Interviewer: The target is a bacterial Pleckstrin homology domain-containing protein from Brevibacillus, possibly just one domain of it: MDVSRTIQFGPSECTLALSGWRAVIAFENRITMPYRFIKHVQVDSFTPEPGTLRMPGTEIPFSSTYAGRFLYGNDWYFLSFERTNHLLLLDLEGHAKYRKIVVQVENPTEIAVTLQQHLLAQHE

The starting nanobody, numbered sequentially along its chain, is: QVQLQESGGGLVQAGGSLRLSCAASGHTYSIATTGWFRQAPGKEREFVGAINPLGTYTSYADSVKDRFTISRDNAKNTVYLEMNNLKPEDTAVYYCAATNSVGLRLRGPDDFKYWGQGTQVTVSS

Predicted structure:
Amino acid sequence: MDVSRTIQFGPSECTLALSGWRAVIAFENRITMPYRFIKHVQVDSFTPEPGTLRMPGTEIPFSSTYAGRFLYGNDWYFLSFERTNHLLLLDLEGHAKYRKIVVQVENPTEIAVTLQQHLLAQHE
Amino acid sequence: QVQLQESGGGLVQAGGSLRLSCAASGHTYSIATTGWFRQAPGKEREFVGAINPLGTYTSYADSVKDRFTISRDNAKNTVYLEMNNLKPEDTAVYYCAATNSVGLRLRGPDDFKYWGQGTQVTVSS
């Protein structure tokens, strides 16, 4: 069971927590995301085109591994994954650092549904 | 890479019931929200209802609320639309649609990526 990437749910925000080598190569171990900033929650593939991502994040050559903060077009993305499918994708508006989070987690569909429940509660 | 196929359409008398099925195949892991739309002749495609990936949240258009129920069987990759107390104004081609998102207000045709071919439902008076 891989717990190096987890989503922790609070009453008004969730936190992506990284540990181990994945936190080291991403230069980040916690990203807090207020629910009000989360605009879309997706479970899908993400395959960056070669040359479209710019530093300072880590890309391991000849692999699908991406870690850290990347400039993609005019937007800052946080990427943390070793495969390009079954990823959790979060679109953010108003977040201080990132427009989009793309992360490999063990149960992305269950996490996405849990996020949906929190988002619905915020709009009541 | 995702195919949706509707079935179960047909002719039914007003007040009757009908159950539509939407079977998904291909890369079904990319499907999060499944919805139903309908289109009557000369009208725009209209939202009927949607269900999240685990079946824990459903939403419906006001015109069908309390008469239609959406459910899913994930072992079969199939979403159902159970239509009760059918009215002549429910006559339309019914479409199954799917998207990779779980959102609060996924109601427009542009919110959905994958579409079935449609199945005709005709409600006679």
């Amino acid at each position: 069971m891989d717990v190096s990437r987890t989503i922790q749910f609070g009453p008004s925000e969730c936190t992506l927590a990284l540990s181990g080598w994945r936190a080291v190569i991403a230069f980040e171990n916690r990203i807090t995301m207020p629910y009000r900033f989360i605009k879309h929650v997706q479970v899908d593939s993400f395959t960056p085109e070669p040359g479209t991502l710019r530093m300072p994040g880590t890309e391991i050559p000849f692999s699908s591994t991406y870690a850290g903060r990347f400039l993609y077009g005019n937007d800052w993305y946080f990427l943390s994954f070793e495969r390009t499918n079954h990823l959790l994708l979060l679109d953010l508006e108003g977040h201080a650092k990132y427009r989009k989070i793309v992360v490999q987690v063990e149960n992305p569909t269950e996490i996405a549904v849990t996020l949906q429940q929190h988002l619905l509660a915020q709009h009541e | 890479q995702v195919q949706l196929q509707e079935s179960g359409g047909g002719l039914v008398q007003a007040g009757g019931s009908l159950r539509l099925s939407c079977a998904a195949s291909g890369h079904t892991y990319s499907i999060a929200t499944t919805g139903w739309f309908r289109q009557a002749p000369g009208k725009e495609r209209e939202f009927v209802g949607a269900i999240n990936p685990l079946g824990t949240y459903t939403s419906y258009a006001d015109s069908v609320k309390d008469r239609f129920t959406i459910s899913r069987d994930n072992a079969k990759n199939t979403v159902y639309l159970e239509m009760n107390n059918l009215k002549p104004e429910d006559t339309a081609v019914y479409y199954c649609a799917a998207t990779n998102s779980v959102g609060l207000r996924l109601r427009g045709p542009d919110d959905f990526k994958y579409w079935g071919q449609g199945t005709q439902v005709t409600v006679s008076s």

Designer: Every structure and binding outcome here is a computer prediction, not a measurement.

Interviewer: True or false: N100S, in the binder's CDR3, strengthens binding to the target.

Designer: True, predicted binding improves, and this becomes the best design so far. The binder's Asn100 lies along a target strand, touching Gln42, hydrogen bonding to Asp44 and pairing backbones with Val43. Serine keeps those bonds and adds one to Gln42, although the binder's Ser101 loses its bond to the target's Val41 backbone. The short hydroxyl side chain may fit these polar neighbors well.

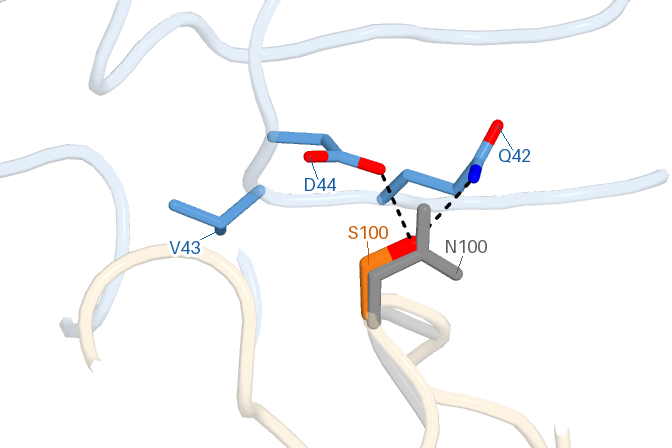
N100S beside the target's Gln42, Val43 and Asp44, with the old side chain gray, the new one orange and target residues blue. Each close-up shows one of several predicted models, with close polar atoms joined by dashes; the text follows the consensus of the predictions, so the two can differ.

Interviewer: Does P53S/L54I/L104I bring about stronger binding than the best design so far?

Designer: No, predicted binding weakens greatly, with no reliable placement on the target. In CDR2, the binder's Pro53 and Leu54 rest against Thr109 and Val113 of a target helix, with Leu54 also reaching Glu110. Its Leu104, in CDR3, meets the target's Leu119, Leu120 and His123. These largely nonpolar contacts may depend on shape, but no single mutation can be blamed.

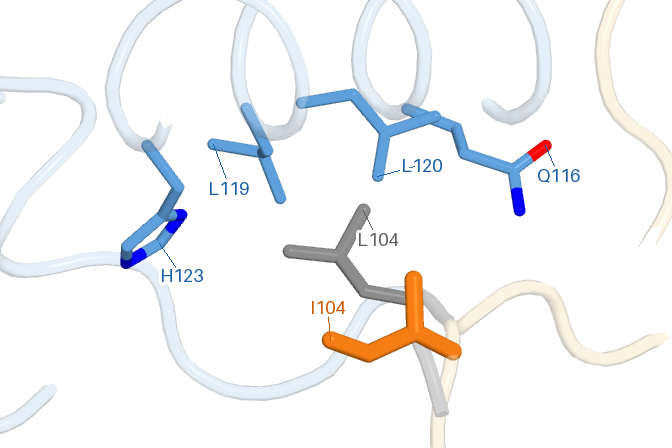
L104I with the target's Gln116, Leu119, Leu120 and His123.

Interviewer: Would the L104R variant hurt the binder's grip on the target?

Designer: Yes, it is predicted to weaken it sharply, leaving the complex uncertain. A charged arginine replaces the leucine that covers the target's Leu119 and Leu120, and that greasy patch probably cannot compensate for burying a charge.

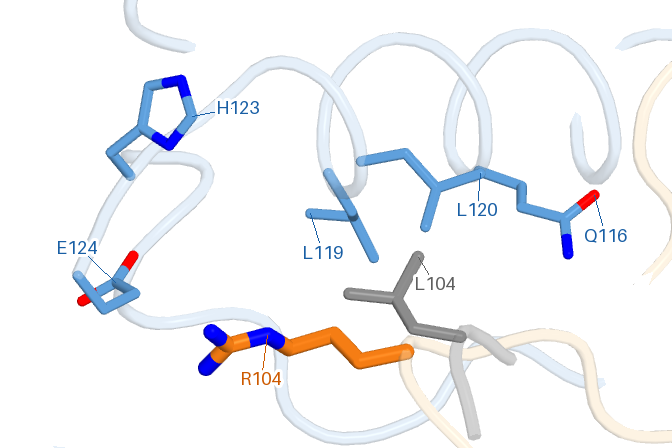
L104R with the target's Gln116, Leu119, Leu120, His123 and Glu124.

Interviewer: True or false: Y29S/S101P/V102F strengthens binding.

Designer: False; computed binding gets far weaker, and no dependable arrangement emerges. Beforehand, the binder's Tyr29 in CDR1 leans on the target's Asn85 and His86, and its Ser101 hydrogen bonds to the target's His40. Its Val102 pairs backbones with the target's Val41 while touching Ala112 and Gln116. A lost ring, a constrained backbone or extra bulk could each be responsible.

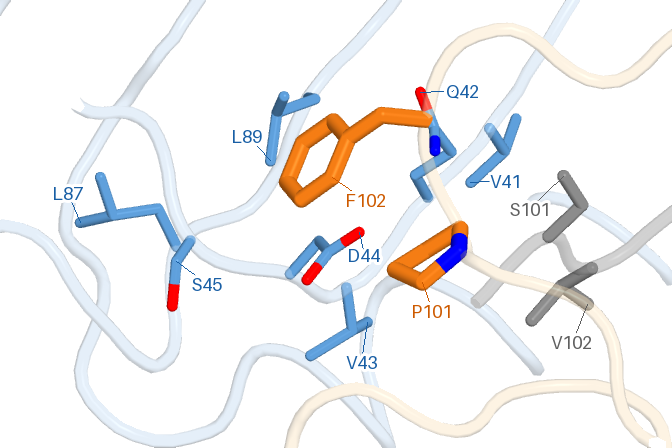
V102F and S101P, laid onto the earlier design's pose, with the target's Val41 to Ser45, Leu87 and Leu89.

Interviewer: Does P53T/S100H/G103H give stronger binding than the best design so far?

Designer: No, it is expected to bind far more weakly, and its position is unresolved. The mutations alter the binder's Pro53 against the helix, its Ser100 against the strand, and its Gly103, whose backbone hydrogen bonds to the target's Gln116. Their effects cannot be separated here.

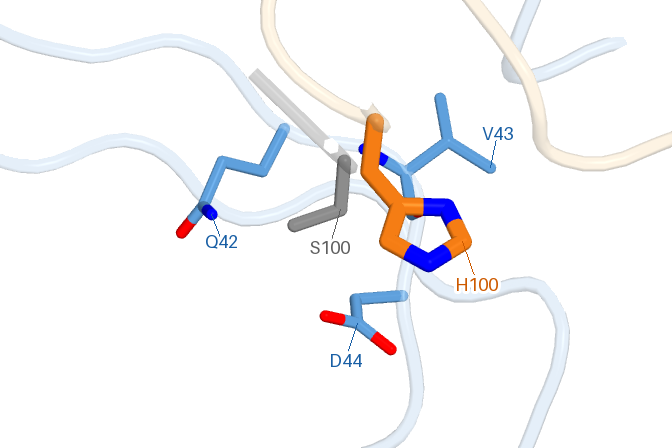
S100H with the target's Gln42, Val43 and Asp44.

Interviewer: Would G103S alone hurt the binder's grip?

Designer: Yes, it should weaken binding in the prediction. The binder's Ser103 loses glycine's bond to the target's Gln116 and only grazes Lys39 and Val41. The binder's Val102 picks up a Gln116 bond, and both it and Ser101 gain contact with Val41, but its Leu54 leaves the target's Thr109 and its Leu104 leaves His123. Even a small side chain seems to shift this loop.

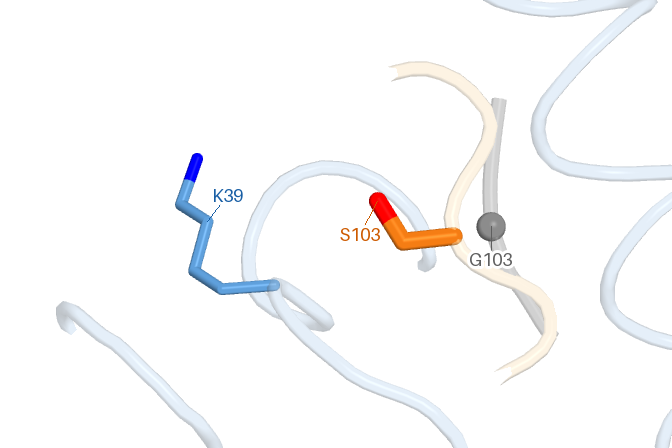
G103S with the target's Lys39.

Interviewer: True or false: Y29L strengthens binding.

Designer: False; modelled binding gets much weaker, with no trustworthy bound structure. Leucine is hydrophobic, but it lacks the flat ring and hydroxyl of the tyrosine that lies against the target's Asn85 and His86. That difference may matter to the contact or to the shape of CDR1.

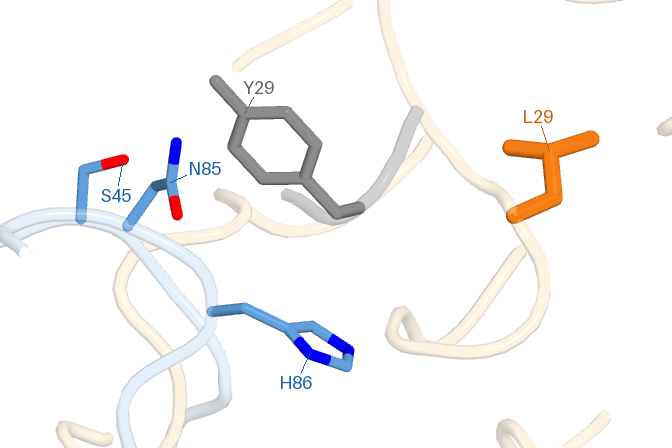
Y29L, laid onto the earlier design's pose, with the target's Ser45, Asn85 and His86.

Interviewer: Does Y29D/N52Q/G103P bind more strongly than the best design so far?

Designer: No, predicted binding falls steeply, and the docking is unreliable. The binder loses its Tyr29 ring, and both its Asn52 in CDR2 and its Gly103, which hydrogen bond to the target's Gln116, are replaced. Positions 29 and 103 have each proved sensitive alone, so this says little about N52Q.

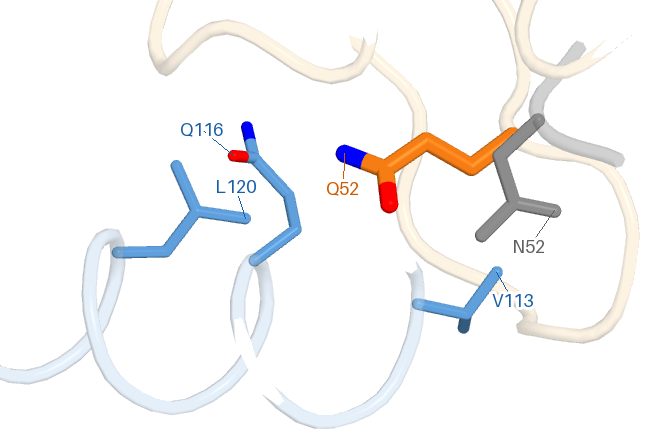
N52Q with the target's Val113, Gln116 and Leu120.

Interviewer: Would G103E hurt the binder's grip?

Designer: Yes, binding is predicted to weaken. Glutamate hydrogen bonds to the target's His40 and touches Gln116, but glycine's backbone bond to Gln116 is gone. The binder's Val102 gains contact with the target's Val41, while its Asn52, Leu54 and Tyr57 lose contacts with the helix at Gln116, Thr109 and Leu120, respectively. As with serine, a side chain here seems to disturb the wider fit.

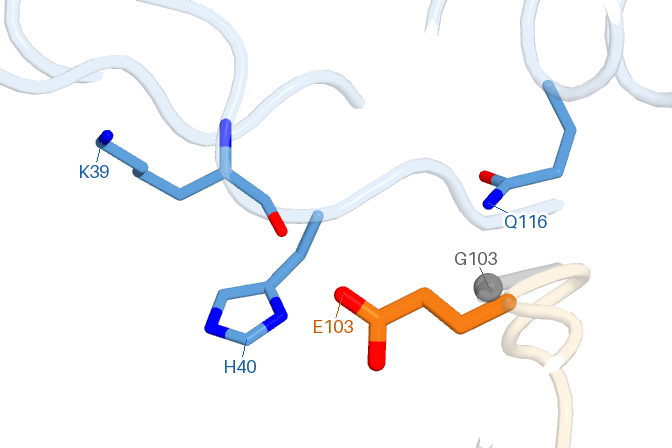
G103E with the target's Lys39, His40 and Gln116.

Interviewer: True or false: Y57N, in CDR2, strengthens binding.

Designer: False; computed binding gets weaker. The binder's Tyr57 rests on the target's Leu120, whereas the shorter, polar asparagine makes no lasting contact. The bond from the binder's Gly103 to the target's Gln116 also disappears, so the ring may both cover the leucine and steady its surroundings.

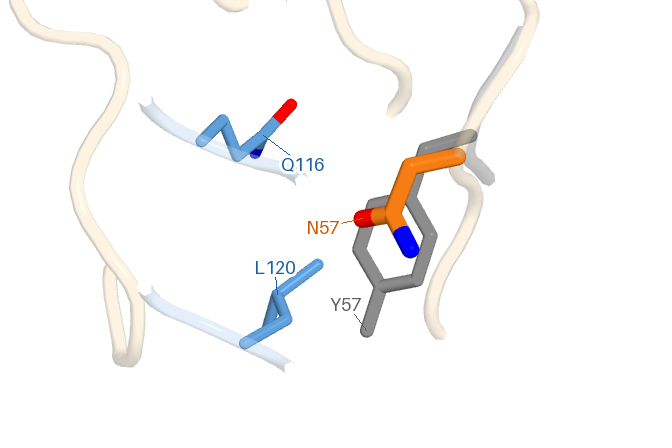
Y57N with the target's Gln116 and Leu120.

Interviewer: Does S30Q, in CDR1, bring stronger binding than the best design so far?

Designer: Yes, stronger binding is predicted, and the mutation is carried forward with N100S. Like serine, glutamine hydrogen bonds to the target's Asp44, but it also lies against that residue, as the binder's Tyr29 now does. The longer side chain probably adds useful surface, even though the binder's Leu54 loses touch with the target's Thr109.

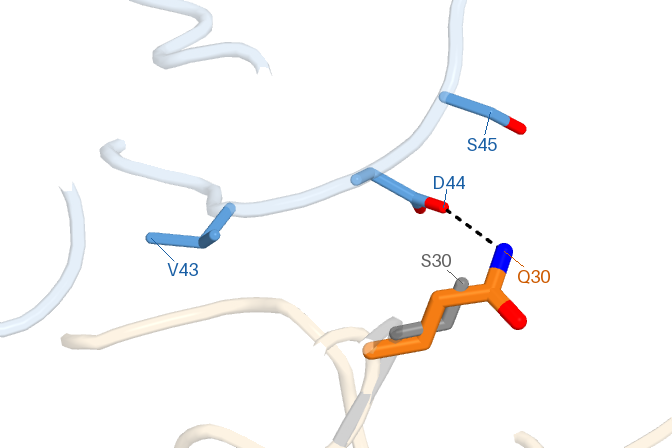
S30Q with the target's Val43, Asp44 and Ser45.

Interviewer: Would Q30N/N52Q/S100Q hurt the binder's grip?

Designer: Yes, the predicted loss is large, with no convincing binding mode. The binder's Gln30 and Ser100 hydrogen bond to the target's Asp44, and its Asn52 to Gln116. All stay polar but change length, so reach may matter as much as chemistry. The trial doesn't show at which position.

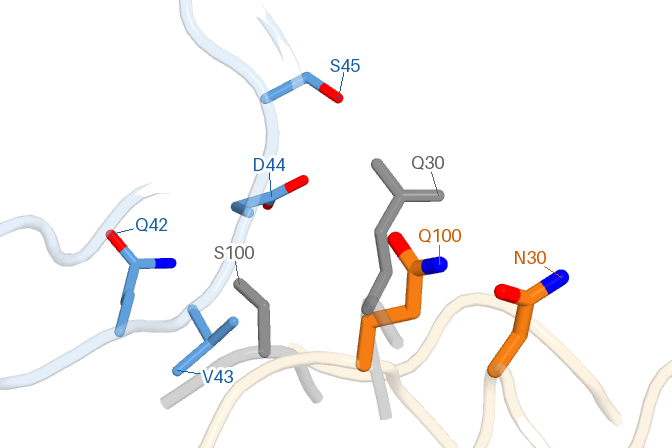
S100Q and Q30N with the target's Gln42, Val43, Asp44 and Ser45.

Interviewer: True or false: A32L/S100H/S101N strengthens binding.

Designer: True, modelled binding improves, and all three mutations join the best design so far. The binder's His100 gives up serine's bonds to the target's Gln42 and Asp44, but keeps the backbone pairing with Val43, adds a bond to that backbone and lies against Val43 and Asp44. Its Asn101 settles against Gln42, which serine only brushed. Position 32, in CDR1, has no stable target contact before or after.

Elsewhere, the binder's Gln30 now touches the target's Val43 and bonds to its backbone, and its Leu54 regains Thr109. Its Tyr29 stops resting against Asp44, Asn85 and His86, so those contacts alone don't explain its earlier sensitivity. A closer fit along the strand may account for the gain, but no one mutation earns the credit. S100H also appeared in a far weaker combination, so its context matters.

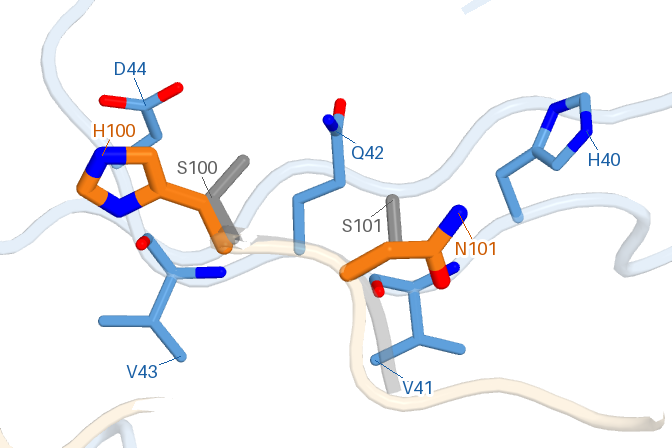
S100H and S101N with the target's strand from His40 to Asp44.

Interviewer: Does H100N/N101A/V102F improve on the best design so far?

Designer: No, predicted binding weakens greatly. The binder's Asn100 keeps the bonds to the target's Val43 backbone but no longer nestles against that residue, and its Ala101 only skims the strand. Its Phe102 stays paired with the target's Val41 and spreads across strand and helix, but loses valine's contact with Gln116, while its Pro53 leaves the target's Val113. The ring may wedge the partners apart, though that is a guess with other mutations present.

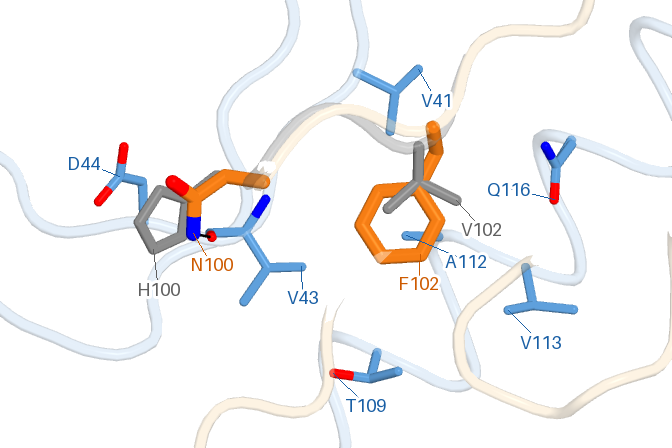
V102F and H100N with the target's Val41, Val43, Asp44, Thr109, Ala112, Val113 and Gln116.

Interviewer: Would T28L, in CDR1, hurt the binder's grip?

Designer: No, predicted binding holds about steady, and the mutation is not kept. Threonine only brushes the target's His86, and leucine finds no consistent partner, so little appears to be at stake at this edge.

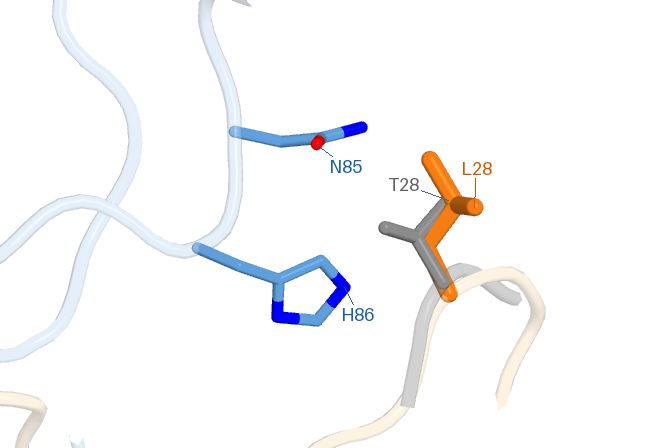
T28L with the target's Asn85 and His86.

Interviewer: True or false: P53V strengthens binding.

Designer: False; computed binding gets far weaker. Valine still touches the target's Thr109 but loses proline's contact with Val113. The binder's Leu54 leaves Thr109 and its Gln30 leaves the target's Val43, while its Tyr29 gains contacts with Val43, Ser45 and His86. Proline's rigid ring probably shapes CDR2 in a way that hydrophobicity alone cannot.

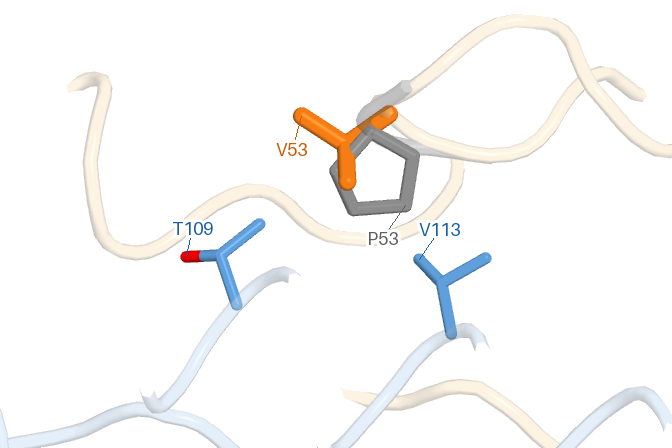
P53V with the target's Thr109 and Val113.

Interviewer: Which design is best overall?

Designer: The one carrying S30Q/A32L/N100H/S101N relative to the start. It is predicted to bind far better than the starting nanobody, with a confidently modelled interface.

Its sequence is: QVQLQESGGGLVQAGGSLRLSCAASGHTYQILTTGWFRQAPGKEREFVGAINPLGTYTSYADSVKDRFTISRDNAKNTVYLEMNNLKPEDTAVYYCAATHNVGLRLRGPDDFKYWGQGTQVTVSS

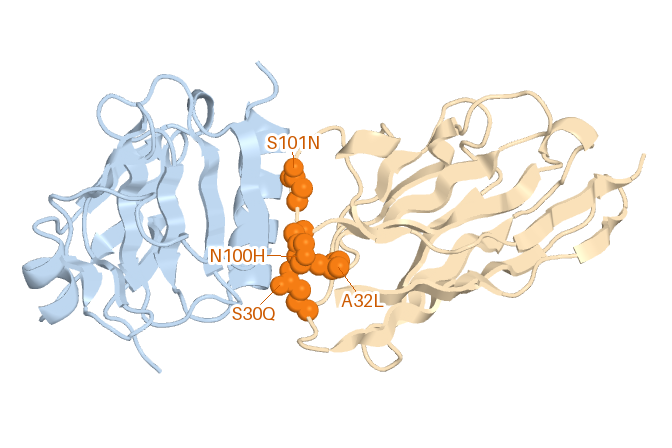
The whole final complex, with the target pale blue, the binder pale orange and side chains that differ from the start as orange spheres.

Interviewer: What does this target want from a binder?

Designer: The predictions favor gripping its strand and helix together. Along the strand, the binder's His100 and Val102 pair backbones with the target's Val43 and Val41. Glutamine is favored over serine at binder position 30, where it reaches the target's Val43, and His100 with Asn101 suits this strand as a combination, alongside Leu32.

On the helix, they favor nonpolar cover: the binder's Pro53 and Leu54 over the target's Thr109 and Val113, its Val102 against Ala112 and Val113, its Leu104 over Leu119 and Leu120, and its Tyr57 on Leu120. Between these patches, the binder's Asn52 and Gly103 hydrogen bond to the target's Gln116. Tyrosine is also preferred at binder position 29, whose backbone bonds to the target's His86.

In the binder, they argue against a side chain at 103, arginine at 104, replacing Pro53 or trading away either tyrosine ring. Extra bulk at 102 is suspect, though it appears only in combinations. New contacts are a poor bargain when they loosen the hold on the helix and strand as a whole.